# Editing a minibinder against chorismate mutase

The target, chorismate mutase from Bacillales: MRAIRGATTIETNSPEAIYAATKELFEEILTQNEITDSEQLTSVIITVTEDIFAAFPAKAVRETPGFEYVPVMGMQEIPVPNSLPMCIRFMVFTDLHKPLEAINHVYLRGAKVLRPDLVKEEDA

The starting minibinder, 89 residues long: GEYYELVIYYDGENEEVKKALDELAAELQKILDENQEFLNTVNFATEDYDMDEFMEIMMEMAKKLKPFMKKYPDYVPDVDVQIYYMKSH

Predicted starting complex, target first:
Amino acid sequence: MRAIRGATTIETNSPEAIYAATKELFEEILTQNEITDSEQLTSVIITVTEDIFAAFPAKAVRETPGFEYVPVMGMQEIPVPNSLPMCIRFMVFTDLHKPLEAINHVYLRGAKVLRPDLVKEEDA
Amino acid sequence: GEYYELVIYYDGENEEVKKALDELAAELQKILDENQEFLNTVNFATEDYDMDEFMEIMMEMAKKLKPFMKKYPDYVPDVDVQIYYMKSH
């Protein structure tokens, strides 16, 4: 059992922004980890910071073709002073038989600051 | 003090589904209640927590959710399971 982590940010607490960012992040997690069959996923946990409350992000996962019946639960992130605001996080639990270093964690938009080690060093 | 509370949202009127969801919510809350001390230490912002223990708890919850999804597939789009962090004031 492996946990794939991901995060992204939105600029506006609106259903449209929440669904778009959630869909983008989920689809990128699937692509980067070569997940094509929903039976490869055990469950998905989506957390949001307290400033995101206009919609439930889980809907965007359930509306992904072929993934309608993956167990998805939402969870509120505890408020942490000076943490990244407007943040949607994923924890995807899967039966992939890969070593830990082969798992591709996905950080998009403003959440890239959380994993500076994933920034490609083209100019370093 | 602080604790995690589970809420299941269902915006429908099917009484059999409502009853099944009430029973599911009680089962899921029991899993949370058995793990409140650990869950209160989880900090998603720093990602500094025991991911294996968290995953084990979430897998147990998913096992309770799967039978509902198989029995009531047409209602899955109408249901949202949410876990809230609650504070005593």
């Amino acid at each position: 059992m492996r946990a794939i982590r991901g995060a992204t940010t939105i600029e506006t607490n609106s259903p449209e922004a929440i669904y778009a960012a959630t869909k983008e992040l989920f689809e990128e997690i699937l692509t980067q980890n070569e997940i094509t069959d929903s039976e490869q996923l055990t469950s998905v946990i989506i957390t949001v910071t307290e400033d995101i409350f206009a919609a439930f992000p889980a809907k965007a996962v359930r509306e992904t073709p072929g993934f309608e019946y993956v167990p998805v639960m939402g969870m509120q992130e505890i408020p942490v002073p000076n943490s990244l605001p407007m943040c949607i996080r994923f924890m995807v639990f899967t039966d992939l038989h890969k070593p830990l270093e082969a798992i591709n964690h996905v950080y998009l938009r403003g959440a890239k600051v959380l994993r500076p080690d994933l920034v490609k060093e083209e100019d370093a | 003090g602080e604790y995690y509370e589970l809420v299941i949202y269902y915006d429908g009127e099917n009484e059999e589904v409502k009853k099944a969801l009430d029973e599911l919510a009680a089962e899921l809350q029991k899993i949370l209640d058995e793990n409140q001390e650990f869950l209160n230490t989880v900090n998603f912002a720093t990602e500094d927590y025991d991911m294996d223990e968290f995953m084990e708890i979430m897998m147990e919850m998913a096992k309770k959710l799967k039978p509902f999804m198989k029995k009531y597939p047409d209602y899955v789009p109408d249901v949202d399971v949410q876990i809230y962090y609650m504070k005593s004031h």

The site centered on a hydrophobic sheet surface formed by target Ile45, Met73, Met75, Met91 and Phe93, with arginines nearby. The binder laid its second helix and the preceding loop across this surface, while its second strand paired with the backbone of target Gly74 and Gln76. All structures and binding effects were computed, not measured.

## Tyrosine 9 to lysine

Tyr9, in the binder's first strand, rested against target Phe56. For the lysine mutant, the predicted strength of binding persisted. Lys9 still touched Phe56, its long hydrocarbon stem perhaps standing in for the ring. The starting design remained the running best.

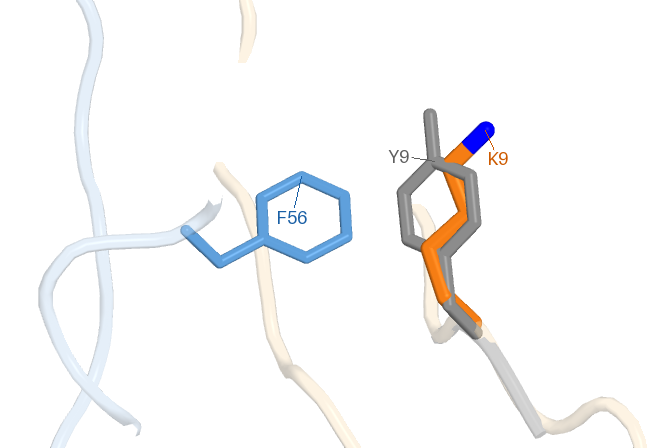
Tyrosine 9 to lysine beside target Phe56, with the old side chain gray, the new one orange and the target blue. The close-ups each come from a single predicted structure, whose polar contacts are dashed; the discussion ignores those that don't recur across predictions.

## Leucine 6 to valine

Binder Leu6, in the same strand, had no lasting contact with the target. Modelling valine suggested unchanged binding. The shorter side chain found no partner either, and the edit was dropped.

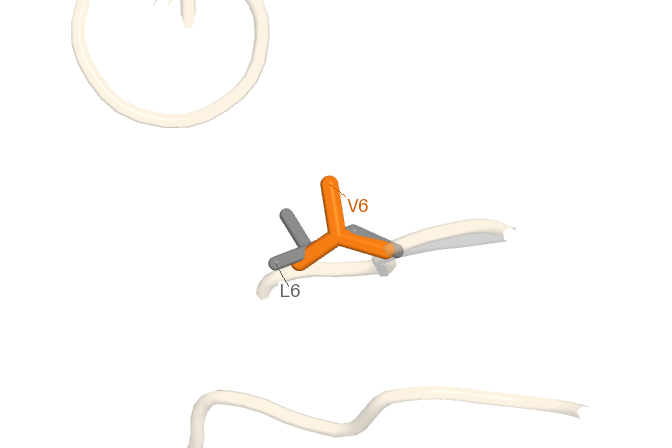
Leucine 6 to valine, with no target residue close enough to draw.

## Glutamine 82 to phenylalanine

Gln82, in the binder's second strand, touched target Phe56 and Gly74. Phenylalanine was predicted to strengthen binding. It kept both contacts and added target Val48, Met75 and Gln76, so the broad ring probably covered this largely nonpolar patch better than a polar amide could. This mutant became the running best.

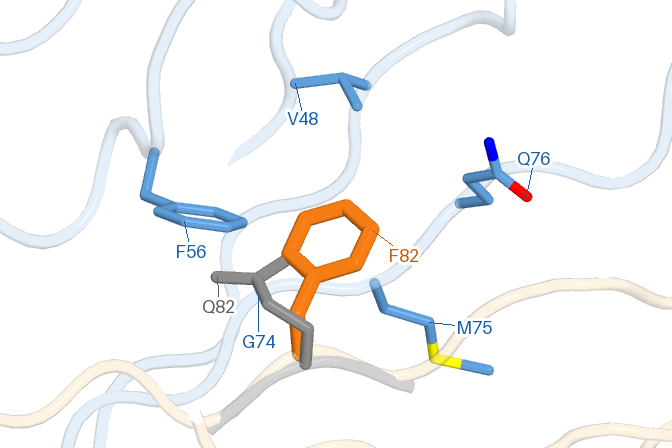
Glutamine 82 to phenylalanine among target Val48, Phe56, Gly74, Met75 and Gln76.

## Methionine 58 to lysine

Met58, in the binder's second helix, lay against target Ile45 and Phe93. For the lysine mutant, the predicted strength of binding shrank. Lys58 touched the same residues, so the likely cost was holding a charge against hydrophobic side chains, away from water. The edit was rejected.

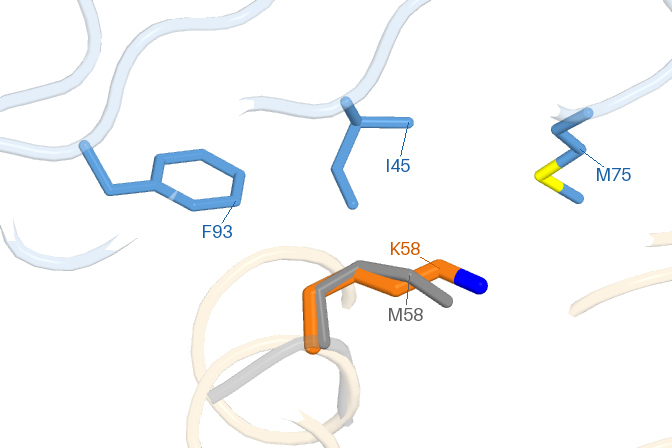
Methionine 58 to lysine near target Ile45, Met75 and Phe93.

## Threonine 41 to serine and tyrosine 85 to phenylalanine

Binder Thr41, in the first helix, had no steady target partner. Binder Tyr85, in the second strand, touched target Ile78 and Pro79 and made a backbone hydrogen bond to Gln76. Modelling the pair suggested unchanged binding. Ser41 stayed clear and Phe85 kept those interactions, implying that the hydroxyl mattered little. Neither edit was kept.

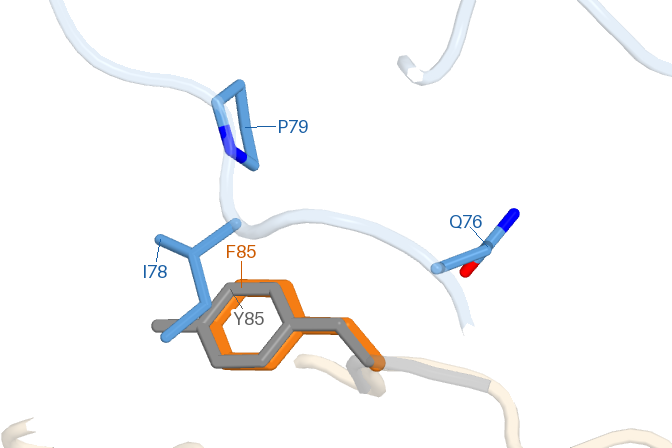
Tyrosine 85 to phenylalanine beside target Gln76, Ile78 and Pro79.

## Phenylalanine 44 to glycine and proline 77 to glutamine

Phe44, in the binder's loop, nestled against target Thr47, Met75, Glu77 and Met91, while binder Pro77, in the third helix, grazed target Arg62. Together the edits weakened predicted binding. Gly44 retained only a backbone hydrogen bond to target Arg89, and Gln77 gained hydrogen bonds to Arg62. Losing the ring, and perhaps loosening the loop, may have outweighed that gain, although neither edit was tested alone. Both were rejected.

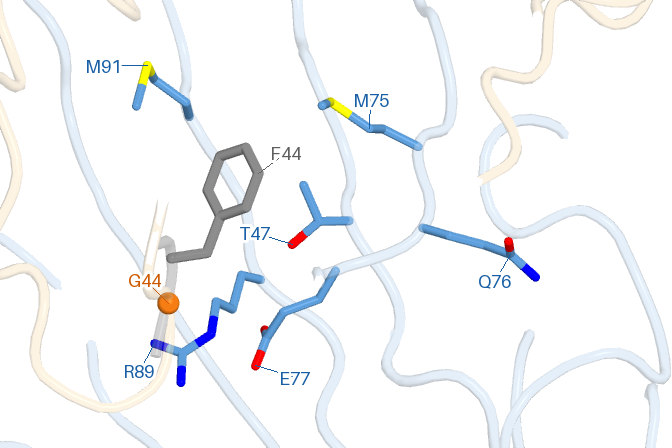
Phenylalanine 44 to glycine near target Thr47, Met75, Glu77, Arg89 and Met91.

## Valine 81 to isoleucine

Binder Val81, in the second strand, touched target Met73 and paired with the backbone of Gly74. For the isoleucine mutant, the computed strength of binding held steady. Both interactions survived, as might be expected of two branched residues suited to strands. Valine was retained.

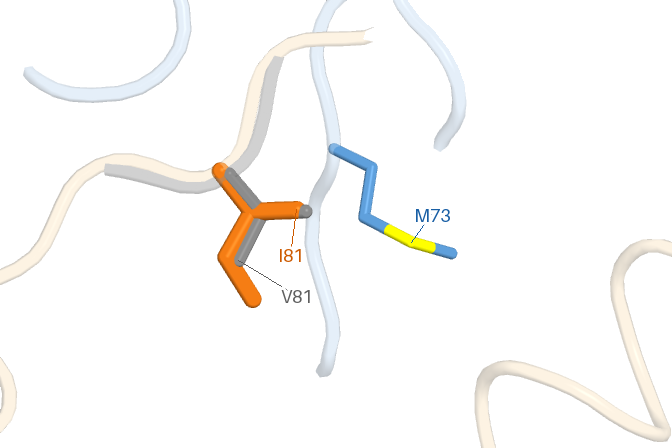
Valine 81 to isoleucine beside target Met73.

## Leucine 65 to glutamine

Leu65, in the binder's second helix, leaned on target Pro71. Modelling glutamine suggested similar binding. Gln65 touched target Met73 instead, possibly an even trade, and the edit was dropped.

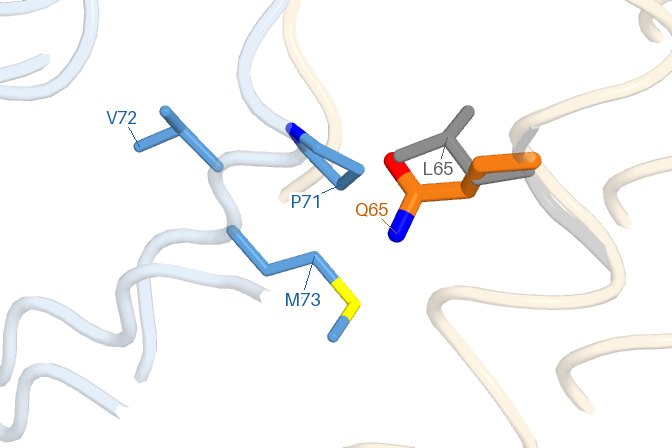
Leucine 65 to glutamine near target Pro71, Val72 and Met73.

## Glutamate 47 to histidine

Glu47, in the binder's loop, formed salt bridges with target Arg5 and Arg89 and a hydrogen bond with Tyr107. Histidine left predicted binding about the same. Yet it only brushed Arg5 and Tyr107, and binder Phe44 and Ala45 also lost interactions. The salt bridges may have barely repaid the cost of drawing their charges out of water. The edit was not kept.

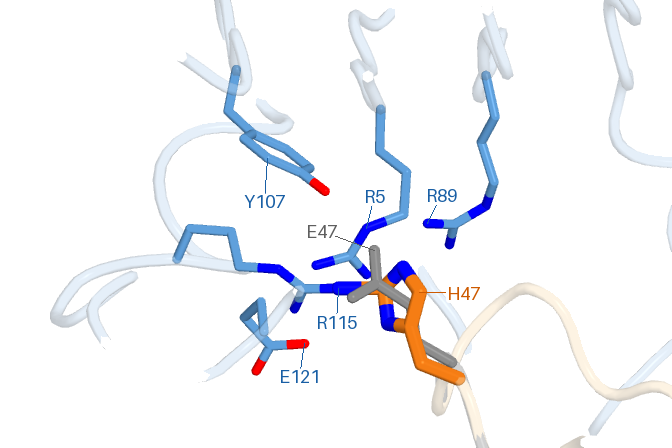
Glutamate 47 to histidine near target Arg5, Arg89 and Tyr107.

## Glutamate 47 to glycine and alanine 62 to threonine

This mutant changed the same salt-bridging glutamate along with binder Ala62, which touched target Pro71 from the second helix. The predicted strength of binding grew. Gly47 made no lasting contact, whereas Thr62 kept Pro71 and both touched and hydrogen-bonded to target Ser43. Threonine's hydroxyl and methyl groups plausibly suited that mixed surface, but neither edit was isolated, so the credit belonged to the pair. Both joined Phe82 in the running best.

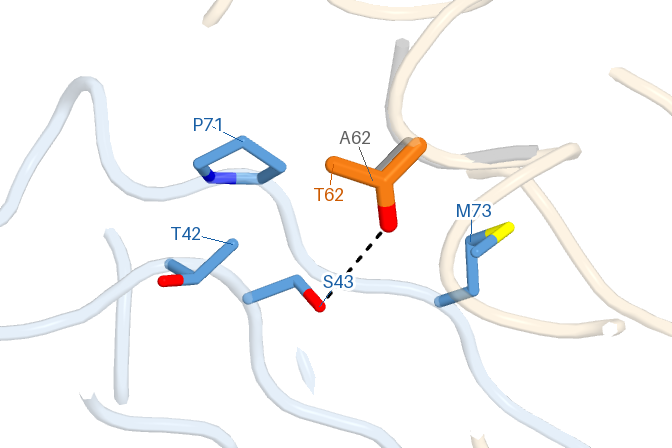
Alanine 62 to threonine among target Thr42, Ser43, Pro71 and Met73.

## Valine 81 to isoleucine, revisited

In the new running best, binder Val81 still met target Met73 and Gly74. Modelling isoleucine suggested unchanged binding. Its extra carbon reached no new partner, and valine stayed.

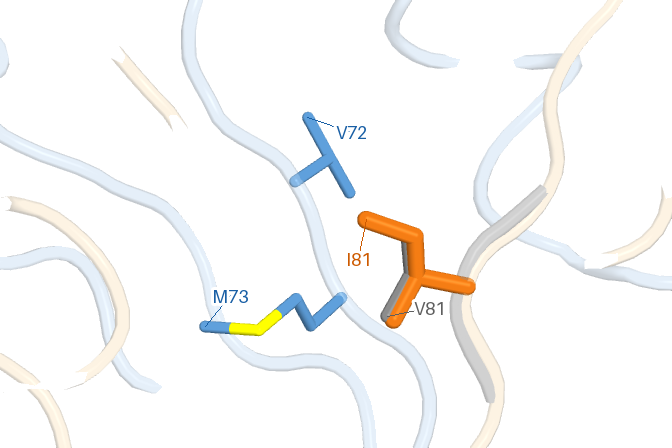
Valine 81 to isoleucine beside target Val72 and Met73.

## Glutamate 13 to aspartate

Glu13 sat in a binder loop without steady target contact. Aspartate left predicted binding essentially unchanged. It preserved the charge and likewise engaged nothing on the target. The edit was dropped.

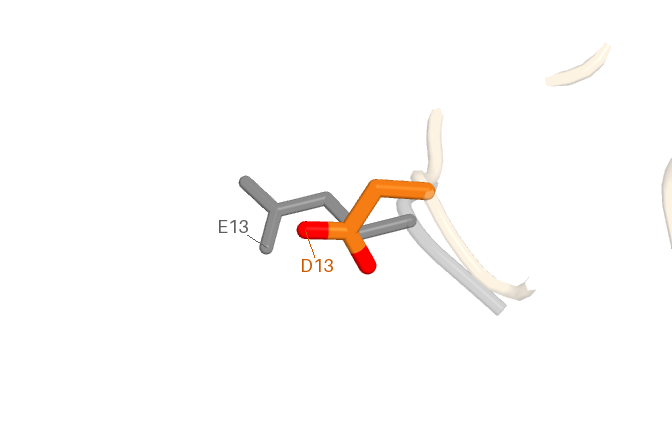
Glutamate 13 to aspartate, with no target residue close enough to draw.

## Leucine 65 to glutamine, revisited

Binder Leu65 now shared target Pro71 with binder Thr62. For the glutamine mutant, the predicted strength of binding persisted. Gln65 again shifted to target Met73. Binder Lys66 also left Pro71, while binder Pro77 gained a backbone hydrogen bond to target Arg62. These changes may have balanced out, and leucine stayed.

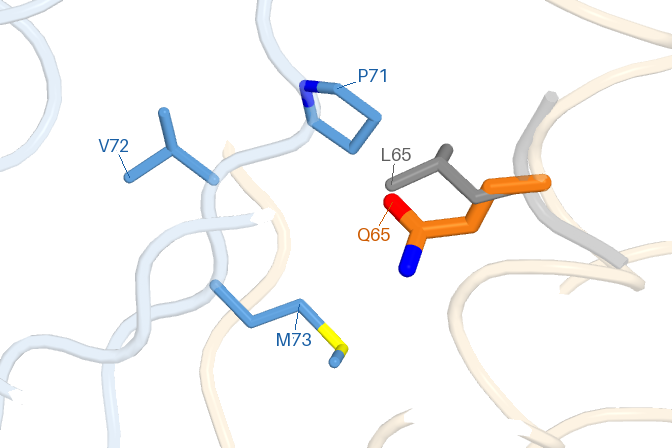
Leucine 65 to glutamine beside target Pro71, Val72 and Met73.

## Methionine 58 to phenylalanine and valine 81 to isoleucine

Binder Met58 touched target Ile45 and Phe93, and binder Val81 touched target Met73. Modelling both edits suggested similar binding. Phe58 kept Ile45 and exchanged Phe93 for target Met75, while Ile81 behaved like valine. Set beside the lysine result, this implied that nonpolar character mattered more than exact shape at position 58. Neither edit was kept.

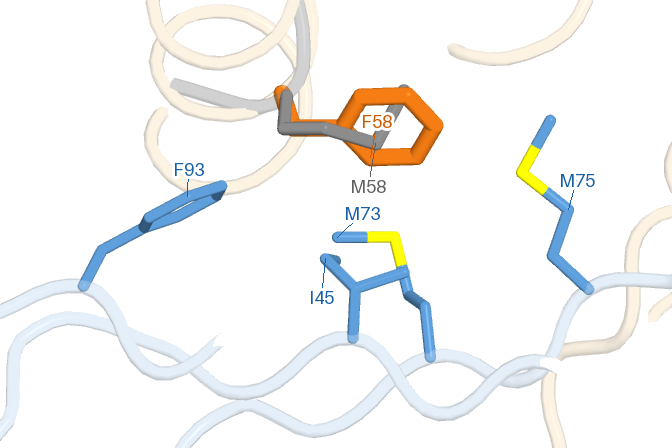
Methionine 58 to phenylalanine among target Ile45, Met73, Met75 and Phe93.

## Phenylalanine 44 to leucine and alanine 45 to leucine

In the binder's loop, Phe44 contacted target Thr47, Met75, Glu77 and Met91, and Ala45 contacted target Val80. The two leucines were predicted to weaken binding. Leu44 gained target Arg89 but lost both methionines, Leu45 added target Asn82, and binder Phe54 lost target Phe93. Both mutants lacking the Phe44 ring had now fared worse, which pointed to its methionine contacts, although crowding by Leu45 could not be excluded. The pair was rejected.

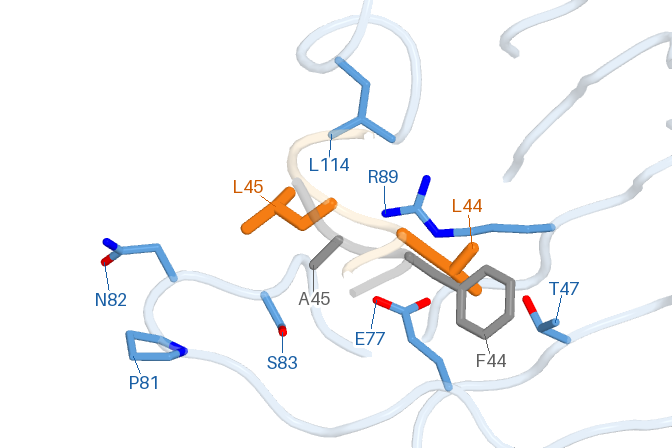
Phenylalanine 44 and alanine 45 to leucine near target Thr47, Glu77, Asn82 and Arg89.

## Proline 77 to histidine

Pro77, in the binder's third helix, made only glancing contact with target Arg62. For the histidine mutant, the computed strength of binding held. His77 also merely skimmed the arginine, apparently adding little, and proline stayed.

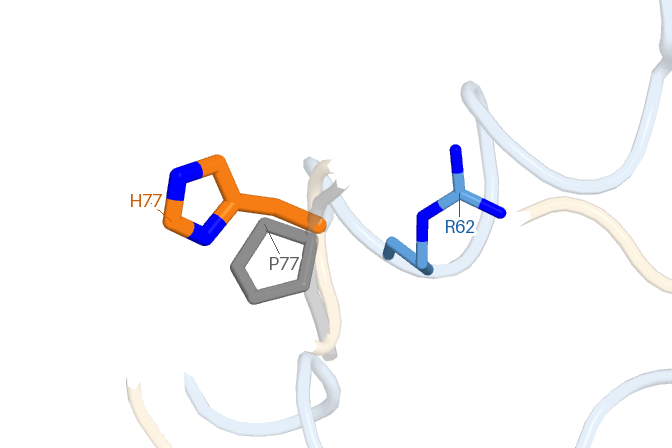
Proline 77 to histidine beside target Arg62.

## Phenylalanine 54 to alanine

Phe54, in the binder's second helix, lay across target Met75, Met91 and Phe93. Modelling alanine suggested poorer binding. Its methyl group held none of those contacts, probably leaving a gap over the hydrophobic sheet, and binder Ala45 lost target Val80. The edit was rejected.

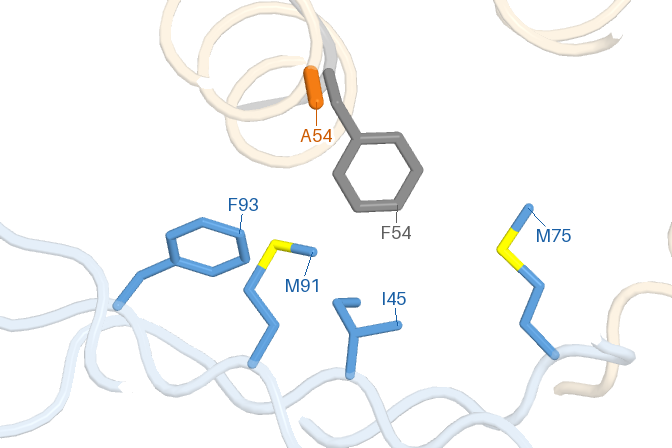
Phenylalanine 54 to alanine near target Ile45, Met75, Met91 and Phe93.

## Glutamate 13 to aspartate and leucine 65 to glutamine

Binder Glu13 had no steady target partner, and binder Leu65 rested on target Pro71. Combining the edits left predicted binding about the same. As in the single mutants, Asp13 stayed clear and Gln65 moved to target Met73. Neither was kept.

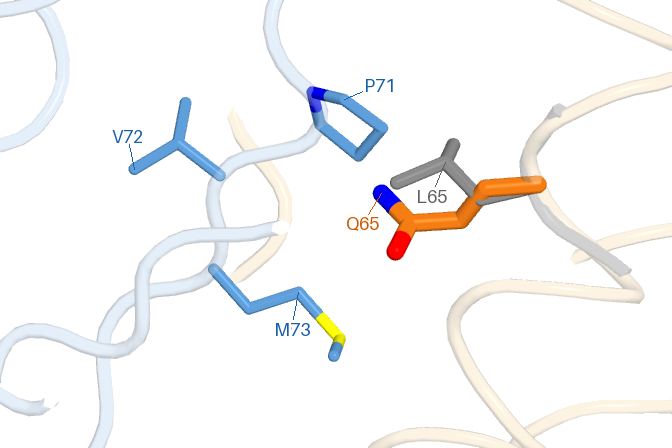
Leucine 65 to glutamine in the double mutant, near target Pro71, Val72 and Met73.

## The final design

The best design overall carried glutamate 47 to glycine, alanine 62 to threonine and glutamine 82 to phenylalanine. It was predicted to bind better than the start, and its interface was modelled with confidence.

Its sequence: GEYYELVIYYDGENEEVKKALDELAAELQKILDENQEFLNTVNFATGDYDMDEFMEIMMEMTKKLKPFMKKYPDYVPDVDVFIYYMKSH

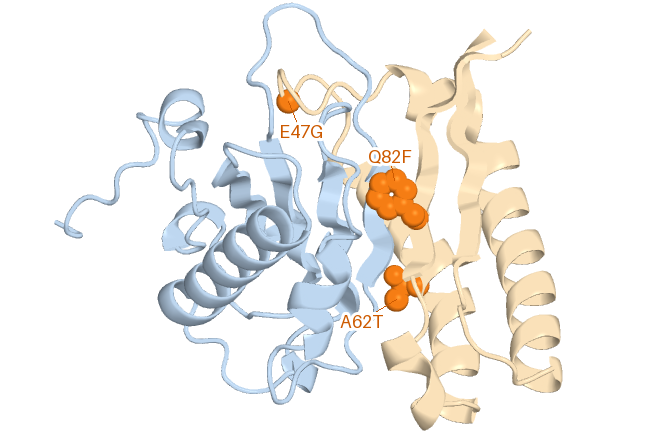
The final complex, with the target pale blue, the binder pale orange and the side chains changed from the start as orange spheres.

## What this target wants from a binder

The predictions favored large nonpolar side chains over the target's sheet: phenylalanine at binder position 54, methionine or phenylalanine at 58, and probably phenylalanine at 44. The binder's strand paired with the target backbone through positions 81 and 83, and between them an aromatic ring at 82, reaching target Val48 and Phe56, was preferred to glutamine. Threonine at 62, hydrogen-bonded to target Ser43, was favored together with glycine at 47, where the salt bridges appeared dispensable.

Binder positions 6, 9, 13, 41, 65, 81 and 85 tolerated the edits tried, without predicted gain. The changes to avoid, by these predictions, were a positive charge at 58, a small side chain at 54 and, less certainly, loss of the ring at 44.